Client: The target is the Smg homolog from Aliivibrio fischeri: MMDVLMYLFETYIHSDVELNVEQEKLEDELLKAGFHQEAVYKALDWLEDLARLQDTDEHARVATGTSTSMRIYTQQEIDGINTACRGFLLFLEQIKVLTSETREMVIEQVMALETDELSLDDLKWVVLMVLFNVPGQESAYTQMEELLYTSDVGLTH

The starting nanobody, numbered sequentially along its chain, is: QLQLVESGGGLVQAGGSMRLSCAASRNIRNYRVGWHRQAPGKQRELVAKISIILLNYADSVKGRFTISRDNTKNTVYLQMNSLKVEDTAVYYCAADEGSSDDDYWGQGTQVTVSS

Computed backbone of the complex, before any changes:
């Protein structure tokens, strides 16, 4: 699933292509590229859910924007998001890459993956995709993108 | 609340072309918008759907019909080419907000294809 999402992001979304792609043609391309049909369906559904974030009032649910309280995770979220991943989300909020609002969007999209084992690298990609899709987050997106691509050299702790 | 108004229906000869329009009362960029049709005595079926990044067509209309969207006019179009008598139906525009149960429907427009 994440392999499909990364492929689509690099091929279509990151290259500034406005997608109006026929679903059957896209599915055929992905199957030809070697992805499994179930992973393809789940990835496309996930991307449609991600795209809906642009015009929803989801941020209105987090009315108090103060950063004085730590986010409390439910047991289900703890099971899906390990300590390293939760620490990374806290770090991104501390350096102002995430707001409390975009943090909640990231958590929602992570839980929508329906995976038992979210890697730190998977989380980094989800953060990047969320920031790309939320209006007004261009600076945060650029900051996150630089963090990801410079860390490929392995110079950060 | 979203309102949808269809236009462009009417009578056309087989092999002809017609374009339906669905005008929305507000911005529809993040809606899934589709055309459905219902022929007399048949169940309503999806014809074409445009979402944020994807397009879908029923097998019976592939290669003949094209759905498109103009967000500056809040309008979705259905271009129908190579029309057949079996395309005769009432065509409805419908929109939804993804996983929401709140579907919005237009009044419908009659398309009649004569042999």
């Amino acid at each position: 699933m994440m392999d499909v999402l990364m492929y689509l992001f690099e091929t279509y979304i990151h290259s500034d292509v406005e997608l109006n792609v026929e679903q059957e043609k896209l599915e055929d391309e992905l199957l030809k590229a070697g992805f499994h049909q179930e992973a393809v369906y789940k990835a496309l559904d996930w991307l449609e859910d991600l795209a809906r974030l642009q015009d929803t009032d989801e941020h209105a649910r987090v009315a108090t924007g103060t950063s004085t309280s730590m986010r409390i995770y439910t047991q289900q979220e703890i099971d899906g998001i390990n300590t390293a991943c939760r620490g990374f989300l806290l770090f991104l909020e501390q350096i102002k890459v995430l707001t409390s609002e975009t943090r909640e969007m990231v958590i929602e999209q992570v839980m929508a993956l329906e995976t038992d084992e979210l890697s730190l690298d998977d989380l980094k990609w989800v953060v990047l995709m969320v920031l790309f899709n939320v209006p007004g987050q261009e600076s945060a997106y650029t900051q996150m993108e630089e963090l990801l691509y410079t860390s490929d050299v392995g110079l950060t702790h | 609340q979203l309102q949808l108004v269809e236009s462009g229906g009417g009578l056309v000869q087989a092999g002809g072309s017609m374009r339906l329009s669905c005008a929305a009362s507000r911005n529809i960029r993040n809606y899934r918008v589709g055309w459905h049709r219902q022929a007399p005595g048949k169940q309503r079926e999806l014809v074409a759907k445009i979402s944020i990044i994807l397009l879908n067509y029923a097998d019976s209309v592939k290669g003949r019909f094209t759905i498109s969207r103009d967000n500056t006019k809040n309008t979705v179009y259905l271009q129908m080419n190579s029309l057949k008598v079996e395309d005769t139906a009432v065509y409805y525009c419908a929109a939804d907000e993804g996983s929401s149960d709140d579907d919005y429907w237009g009044q419908g427009t009659q398309v009649t294809v004569s042999s």

Consultant: All structures and binding outcomes here are computed predictions, not measurements.

Client: The binder's Leu54, in CDR2, rests against target Gln23 and Glu48. What does L54R do?

Consultant: Predicted binding is weaker, so the starting sequence remains the working design. No reliable pose emerges to explain why, but a nearby glutamate is apparently not enough to make arginine suitable.

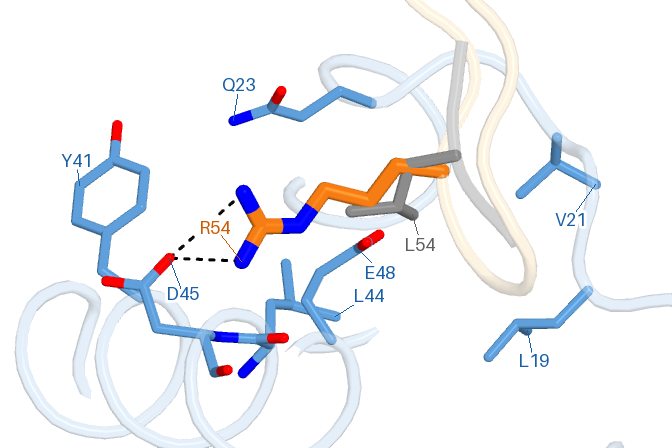
L54R near target Gln23, Leu44 and Glu48, with the old side chain gray, the new one orange and target residues blue. The close-ups each come from a single predicted structure, whose polar contacts are dashed; the text goes by what most predictions agree on, which may be fewer bonds.

Client: The binder's Ser51, also in CDR2, hydrogen-bonds to target Glu48. How does S51Y fare?

Consultant: It weakens predicted binding and leaves the binder's placement uncertain. Tyrosine keeps a hydroxyl, but probably holds it too far out to replace serine's.

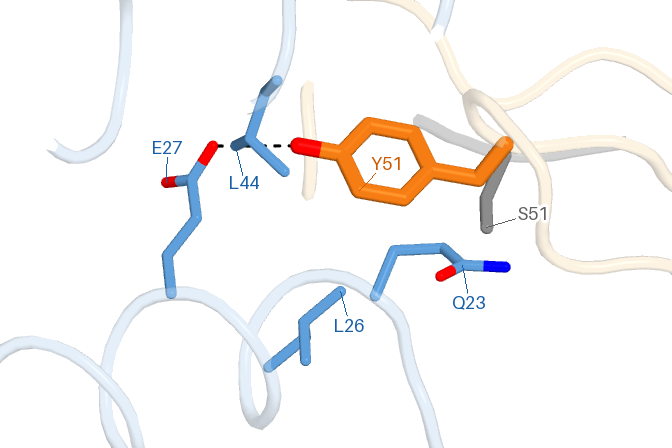
S51Y near target Gln23, Leu26, Glu27 and Leu44, with the old binder laid onto the new pose.

Client: What about N56T? Asn56 in CDR2 both touches and hydrogen-bonds to target Gln23.

Consultant: This design is predicted to bind more weakly. Its contacts are unresolved, though threonine's shorter, branched side chain may be unable to reproduce the amide's bond.

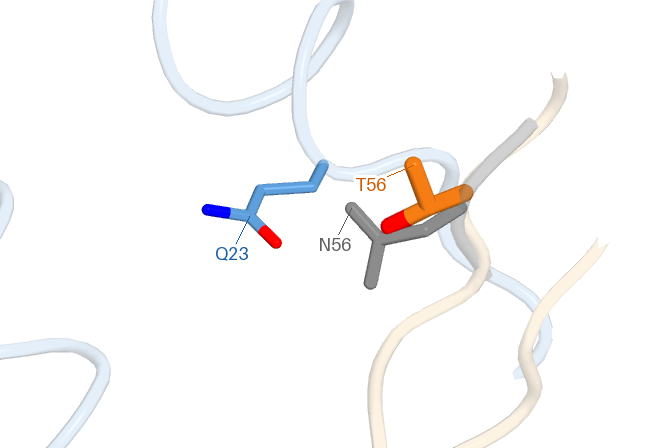
N56T beside target Gln23.

Client: In CDR1, Asn30 lies against target Asp55. What happens with N30Q?

Consultant: Predicted binding weakens. Glutamine carries the same amide one carbon farther out, and without a dependable pose the cause is unclear.

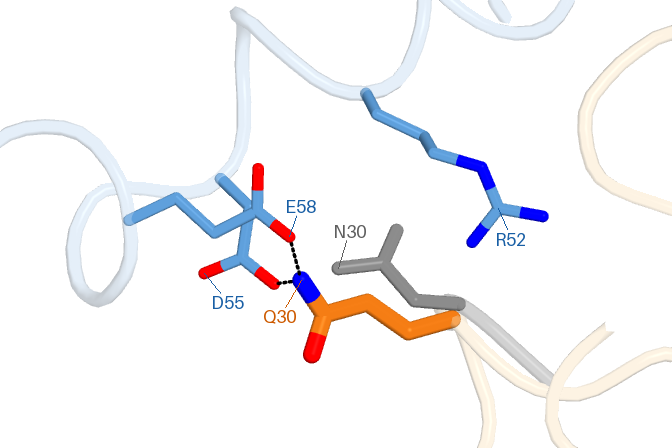
N30Q near target Arg52, Asp55 and Glu58, with the old binder superimposed on the new pose.

Client: Glu97 in CDR3 only grazes target Arg52. What does E97P give?

Consultant: Weaker predicted binding, with no trustworthy pose. There is little direct contact to lose, so proline may act by restricting the loop's backbone.

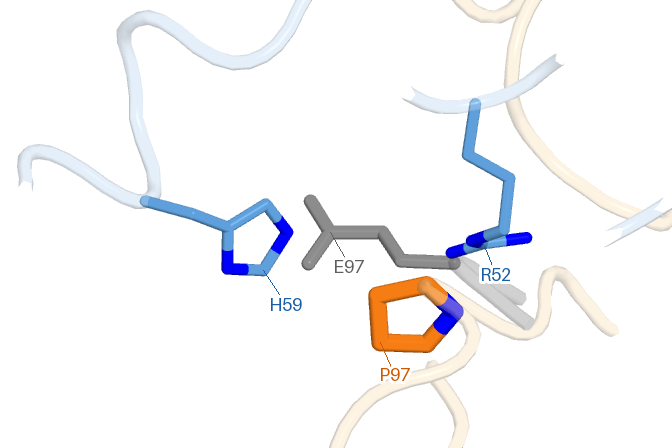
E97P near target Arg52 and His59.

Client: Ile52 in CDR2 sits against target Ala51 and Arg52. How about I52F?

Consultant: Predicted binding is about the same, so the substitution is not kept. Phenylalanine contacts target Glu48 and Arg52, and its backbone hydrogen-bonds to Glu48. Binder Arg29 gains a salt bridge to target Asp55, while binder Ser51 loses its bond to Glu48. Such gains and losses may cancel.

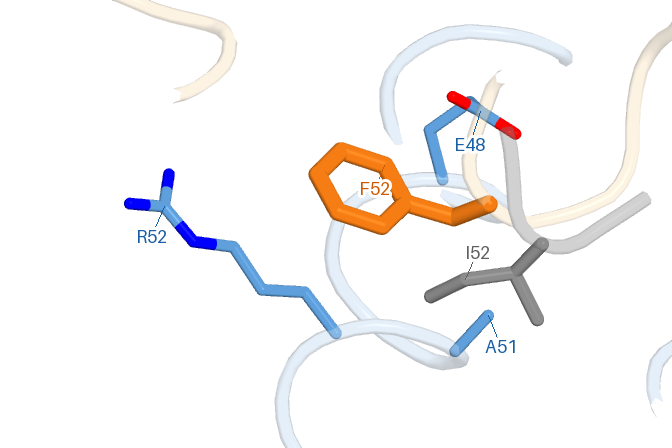
I52F beside target Glu48, Ala51 and Arg52.

Client: Suppose I52L comes with L55N. Leu55 in CDR2 touches target Asn20 and Val21, and pairs backbone to backbone with Val21 and Gln23.

Consultant: Together they make predicted binding weaker. The pose is uncertain, and neither substitution can be singled out as the cause.

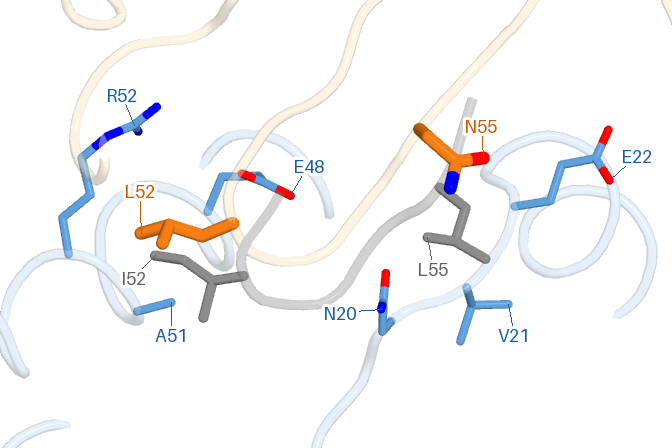
I52L and L55N among target Asn20, Val21, Glu48 and Arg52.

Client: Back at binder Leu54, against target Gln23 and Glu48, what does L54I do?

Consultant: Binding is predicted to be weaker. No clear pose results, but isoleucine branches closer to the backbone than leucine, so shape may matter beyond hydrophobicity.

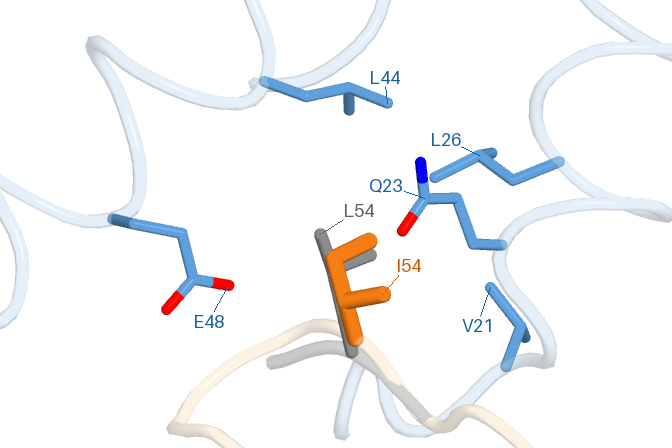
L54I near target Gln23, Leu44 and Glu48.

Client: What about N30S with G98S? Binder Asn30 touches target Asp55, and Gly98 in CDR3 just brushes target Arg52.

Consultant: Predicted binding is essentially unchanged, and the working design stays. The placement is too uncertain to say what either serine contacts.

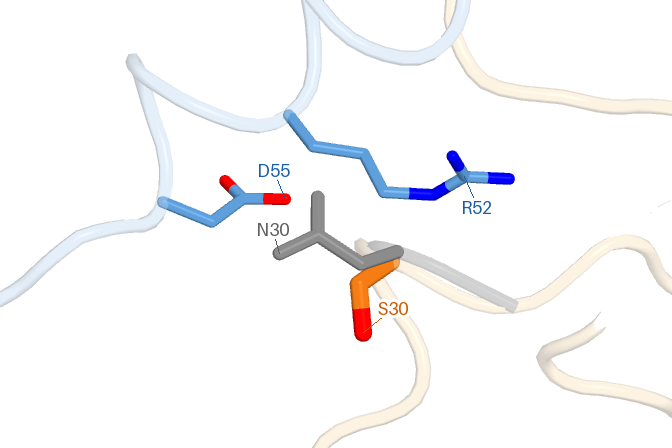
N30S near target Arg52 and Asp55, with the old binder laid onto the new pose.

Client: And N30R alone, replacing that same asparagine beside target Asp55?

Consultant: Predicted binding holds about level, so asparagine stays. Binder Arg30 forms a salt bridge with Asp55, and binder Arg29 bonds to the backbone of target Asn133, but binder Leu54 loses contact with target Glu48. That loss, or the cost of stripping water from the charges, may offset the gains.

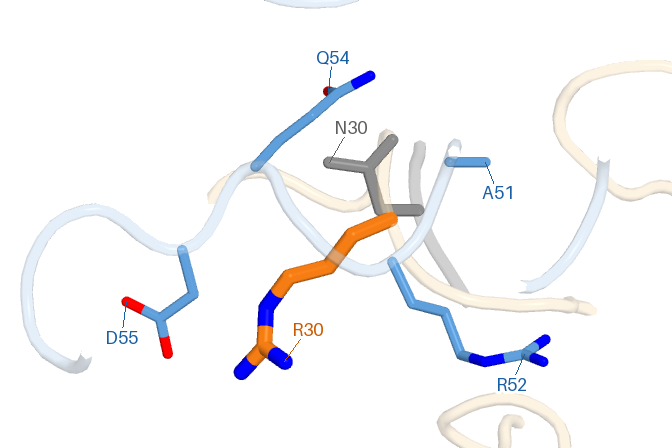
N30R near target Arg52, Gln54 and Asp55.

Client: What does L54Y do to the binder's leucine contact with target Gln23 and Glu48?

Consultant: Predicted binding is far stronger, and this becomes the working design. Tyr54 keeps both contacts, reaches target Leu44 and hydrogen-bonds to its backbone. Elsewhere, binder Asn30 gains a backbone hydrogen bond with target Arg52, and binder Arg32 no longer sits close to that like charge. A flat ring tipped with a hydroxyl probably supplies a fit that leucine, isoleucine and arginine cannot.

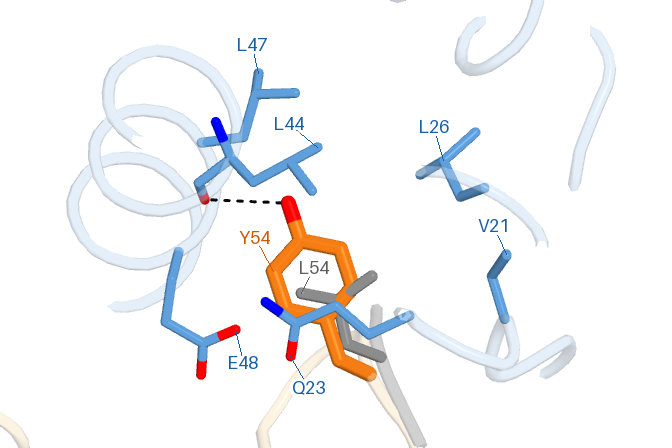
L54Y among target Gln23, Leu26, Leu44 and Glu48.

Client: Ile53 in CDR2 now nestles against target Leu47 and Ala51 and pairs with the backbone of Val21. How does I53F compare?

Consultant: It gives weaker predicted binding than the working design. Phenylalanine keeps those contacts and adds target Leu19 and Glu48, but binder Ile52, Leu55 and Asn56 each lose some packing, and binder Arg32 again approaches target Arg52. The larger ring may unsettle its neighbors.

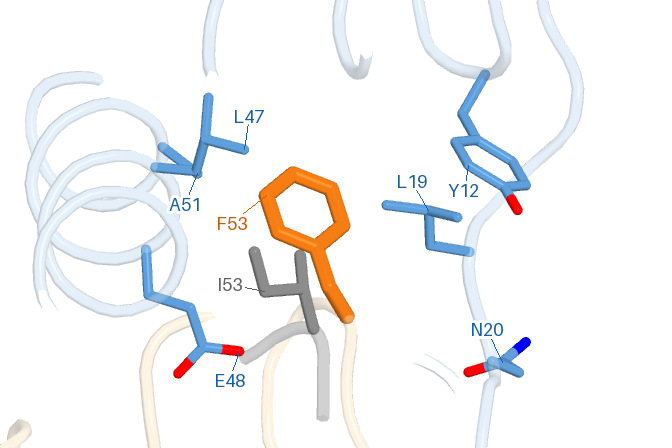
I53F among target Leu19, Leu47, Glu48 and Ala51.

Client: What about N56I, where the binder's asparagine hydrogen-bonds to target Gln23?

Consultant: Predicted binding is far weaker, and no credible pose remains. Isoleucine's side chain cannot hydrogen-bond. Taken with the threonine result, this suggests that the position needs the amide, tolerates early branching poorly, or both.

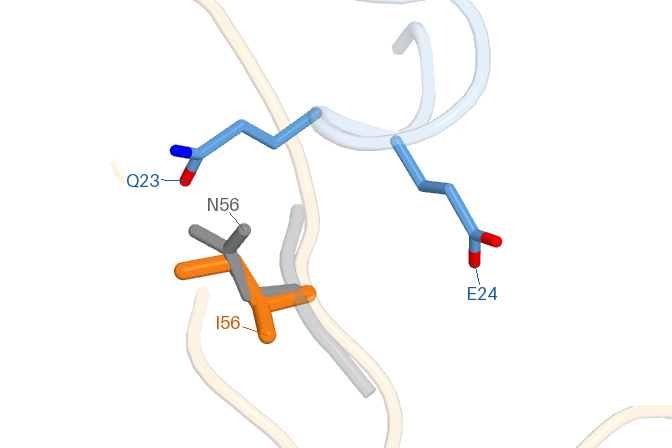
N56I near target Gln23 and Glu24.

Client: Binder Ile52 now lies against target Glu48, Ala51 and Arg52, with a backbone bond to Glu48. What follows from I52D?

Consultant: Much weaker predicted binding, with the contacts unresolved. Aspartate removes nonpolar surface and would put negative charge near Glu48, which plausibly outweighs any attraction to Arg52.

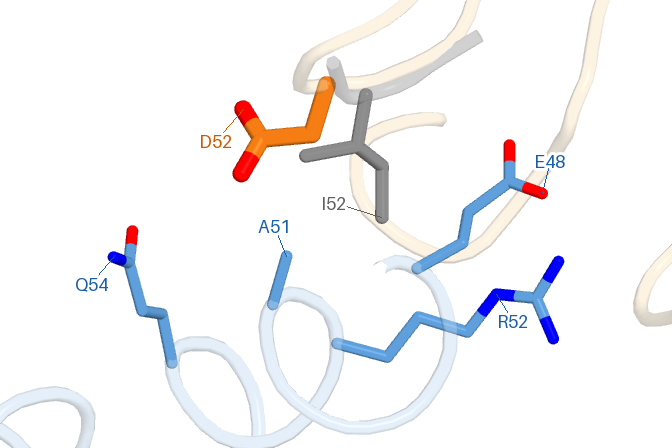
I52D near target Glu48, Ala51 and Arg52.

Client: Binder Leu55 now touches target Asn20 and Glu22, alongside its backbone pairing with Val21 and Gln23. How does L55S fare?

Consultant: Predicted binding is slightly stronger, so L55S joins L54Y in the working design. Serine preserves the pairing and hydrogen-bonds to target Asn20, which also gains a bond to the backbone of binder Ile67 in the framework. Binder Asn30 loses its packing against target Arg52. A small hydroxyl side chain seems to suit this polar stretch.

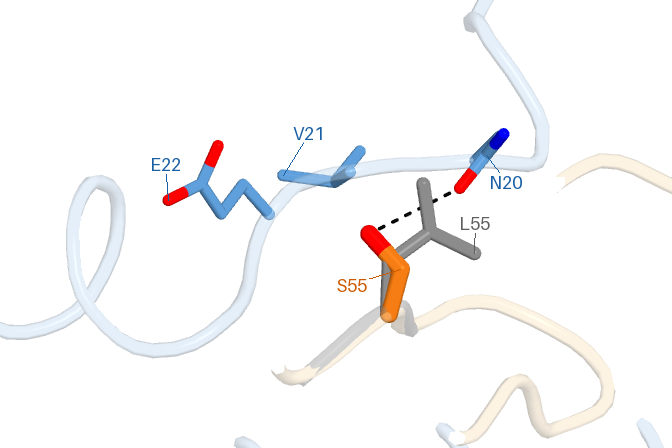
L55S beside target Asn20, Val21 and Glu22.

Client: And S55Y, replacing the serine that bonds to target Asn20?

Consultant: That weakens predicted binding, so serine stays. Tyrosine keeps the backbone pairing and spreads over target Asn20, Val21 and Glu22, but the hydrogen bond to Asn20 disappears, as does a backbone bond between binder Ile53 and Asn20. Binder Asn30 gains contact with target Glu58, yet the additions apparently fail to repay the losses.

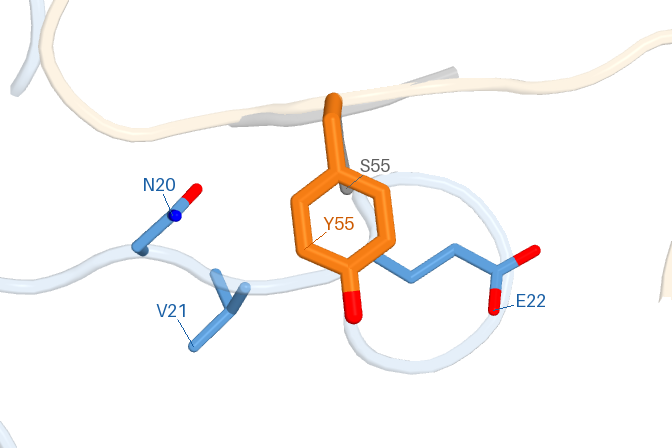
S55Y beside target Asn20, Val21 and Glu22.

Client: What about S51H with Y57R? In CDR2, Ser51 bonds to target Glu48, and Tyr57 leans on target Glu22.

Consultant: This design is predicted to bind far more weakly and has no reliable pose. Histidine may crowd the serine's site, and arginine removes an aromatic ring, but their effects cannot be separated.

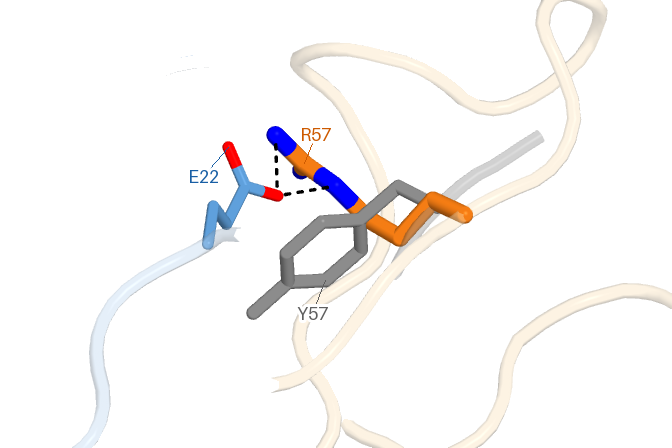
Y57R beside target Glu22.

Client: What happens with N30S and D101S? Binder Asn30 touches and hydrogen-bonds to target Asp55 and has a backbone bond with target Arg52. Asp101 in CDR3 makes no lasting target contact.

Consultant: Predicted binding becomes slightly stronger, and both substitutions enter the working design. Binder Ser30 keeps the Arg52 bond and trades Asp55 for a hydrogen bond to target Glu58. Binder Ser101 has no steady contact either, and binder Ile53 loses its backbone bond with target Asn20. The new bond may help, as may removing negative charge near an acidic target, but neither substitution is isolated here.

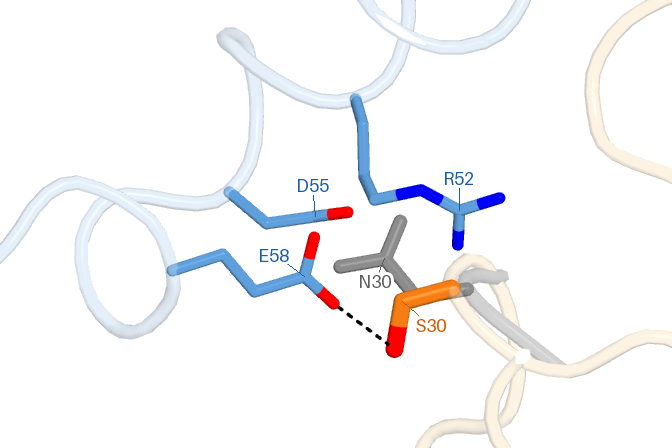
N30S near target Arg52, Asp55 and Glu58.

Client: Which design is best overall?

Consultant: The one carrying N30S, L54Y, L55S and D101S: QLQLVESGGGLVQAGGSMRLSCAASRNIRSYRVGWHRQAPGKQRELVAKISIIYSNYADSVKGRFTISRDNTKNTVYLQMNSLKVEDTAVYYCAADEGSSSDDYWGQGTQVTVSS

Its predicted binding is far stronger than the start's, with L54Y the largest step. Confidence in the modelled interface is moderate.

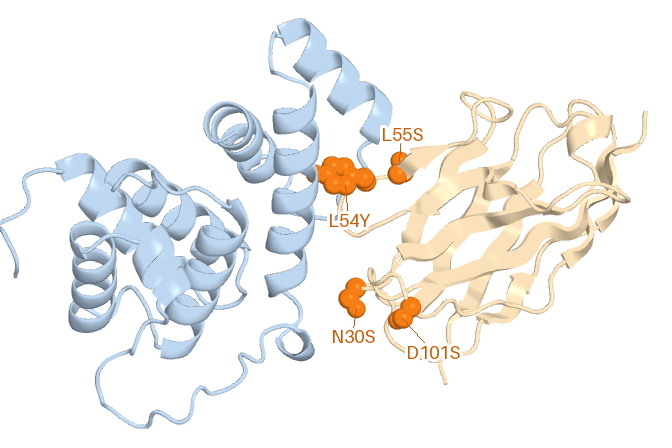
The final complex, with the target pale blue, the binder pale orange and side chains that differ from the start as orange spheres.

Client: So what does this target want from a binder?

Consultant: The predictions favor an interface carried by CDR2, whose backbone pairs with target Val21 and Gln23 while its side chains meet the target's helical face from Leu44 to Arg52. On the binder, they favor tyrosine at 54 to reach Leu44, and nonpolar packing from isoleucines at 52 and 53, with phenylalanine tolerated at 52. Around these belong small hydrogen-bonding residues: Ser51 for target Glu48, Ser55 for target Asn20 and Asn56 for target Gln23.

At the edges, binder Tyr57 rests on target Glu22, and binder Arg29 and Lys62 form salt bridges with target Asp55 and Glu24 respectively, though no design tests these individually. Binder position 30 accepts asparagine, arginine or, in paired substitutions, serine, but glutamine fares worse.

In the binder, the predictions argue against bulky rings at 51, 53 and 55, aspartate at 52, arginine or isoleucine at 54, threonine or isoleucine at 56, and proline at 97. They favor matching shape and hydrogen bonds over adding a charge simply because an opposite one lies nearby.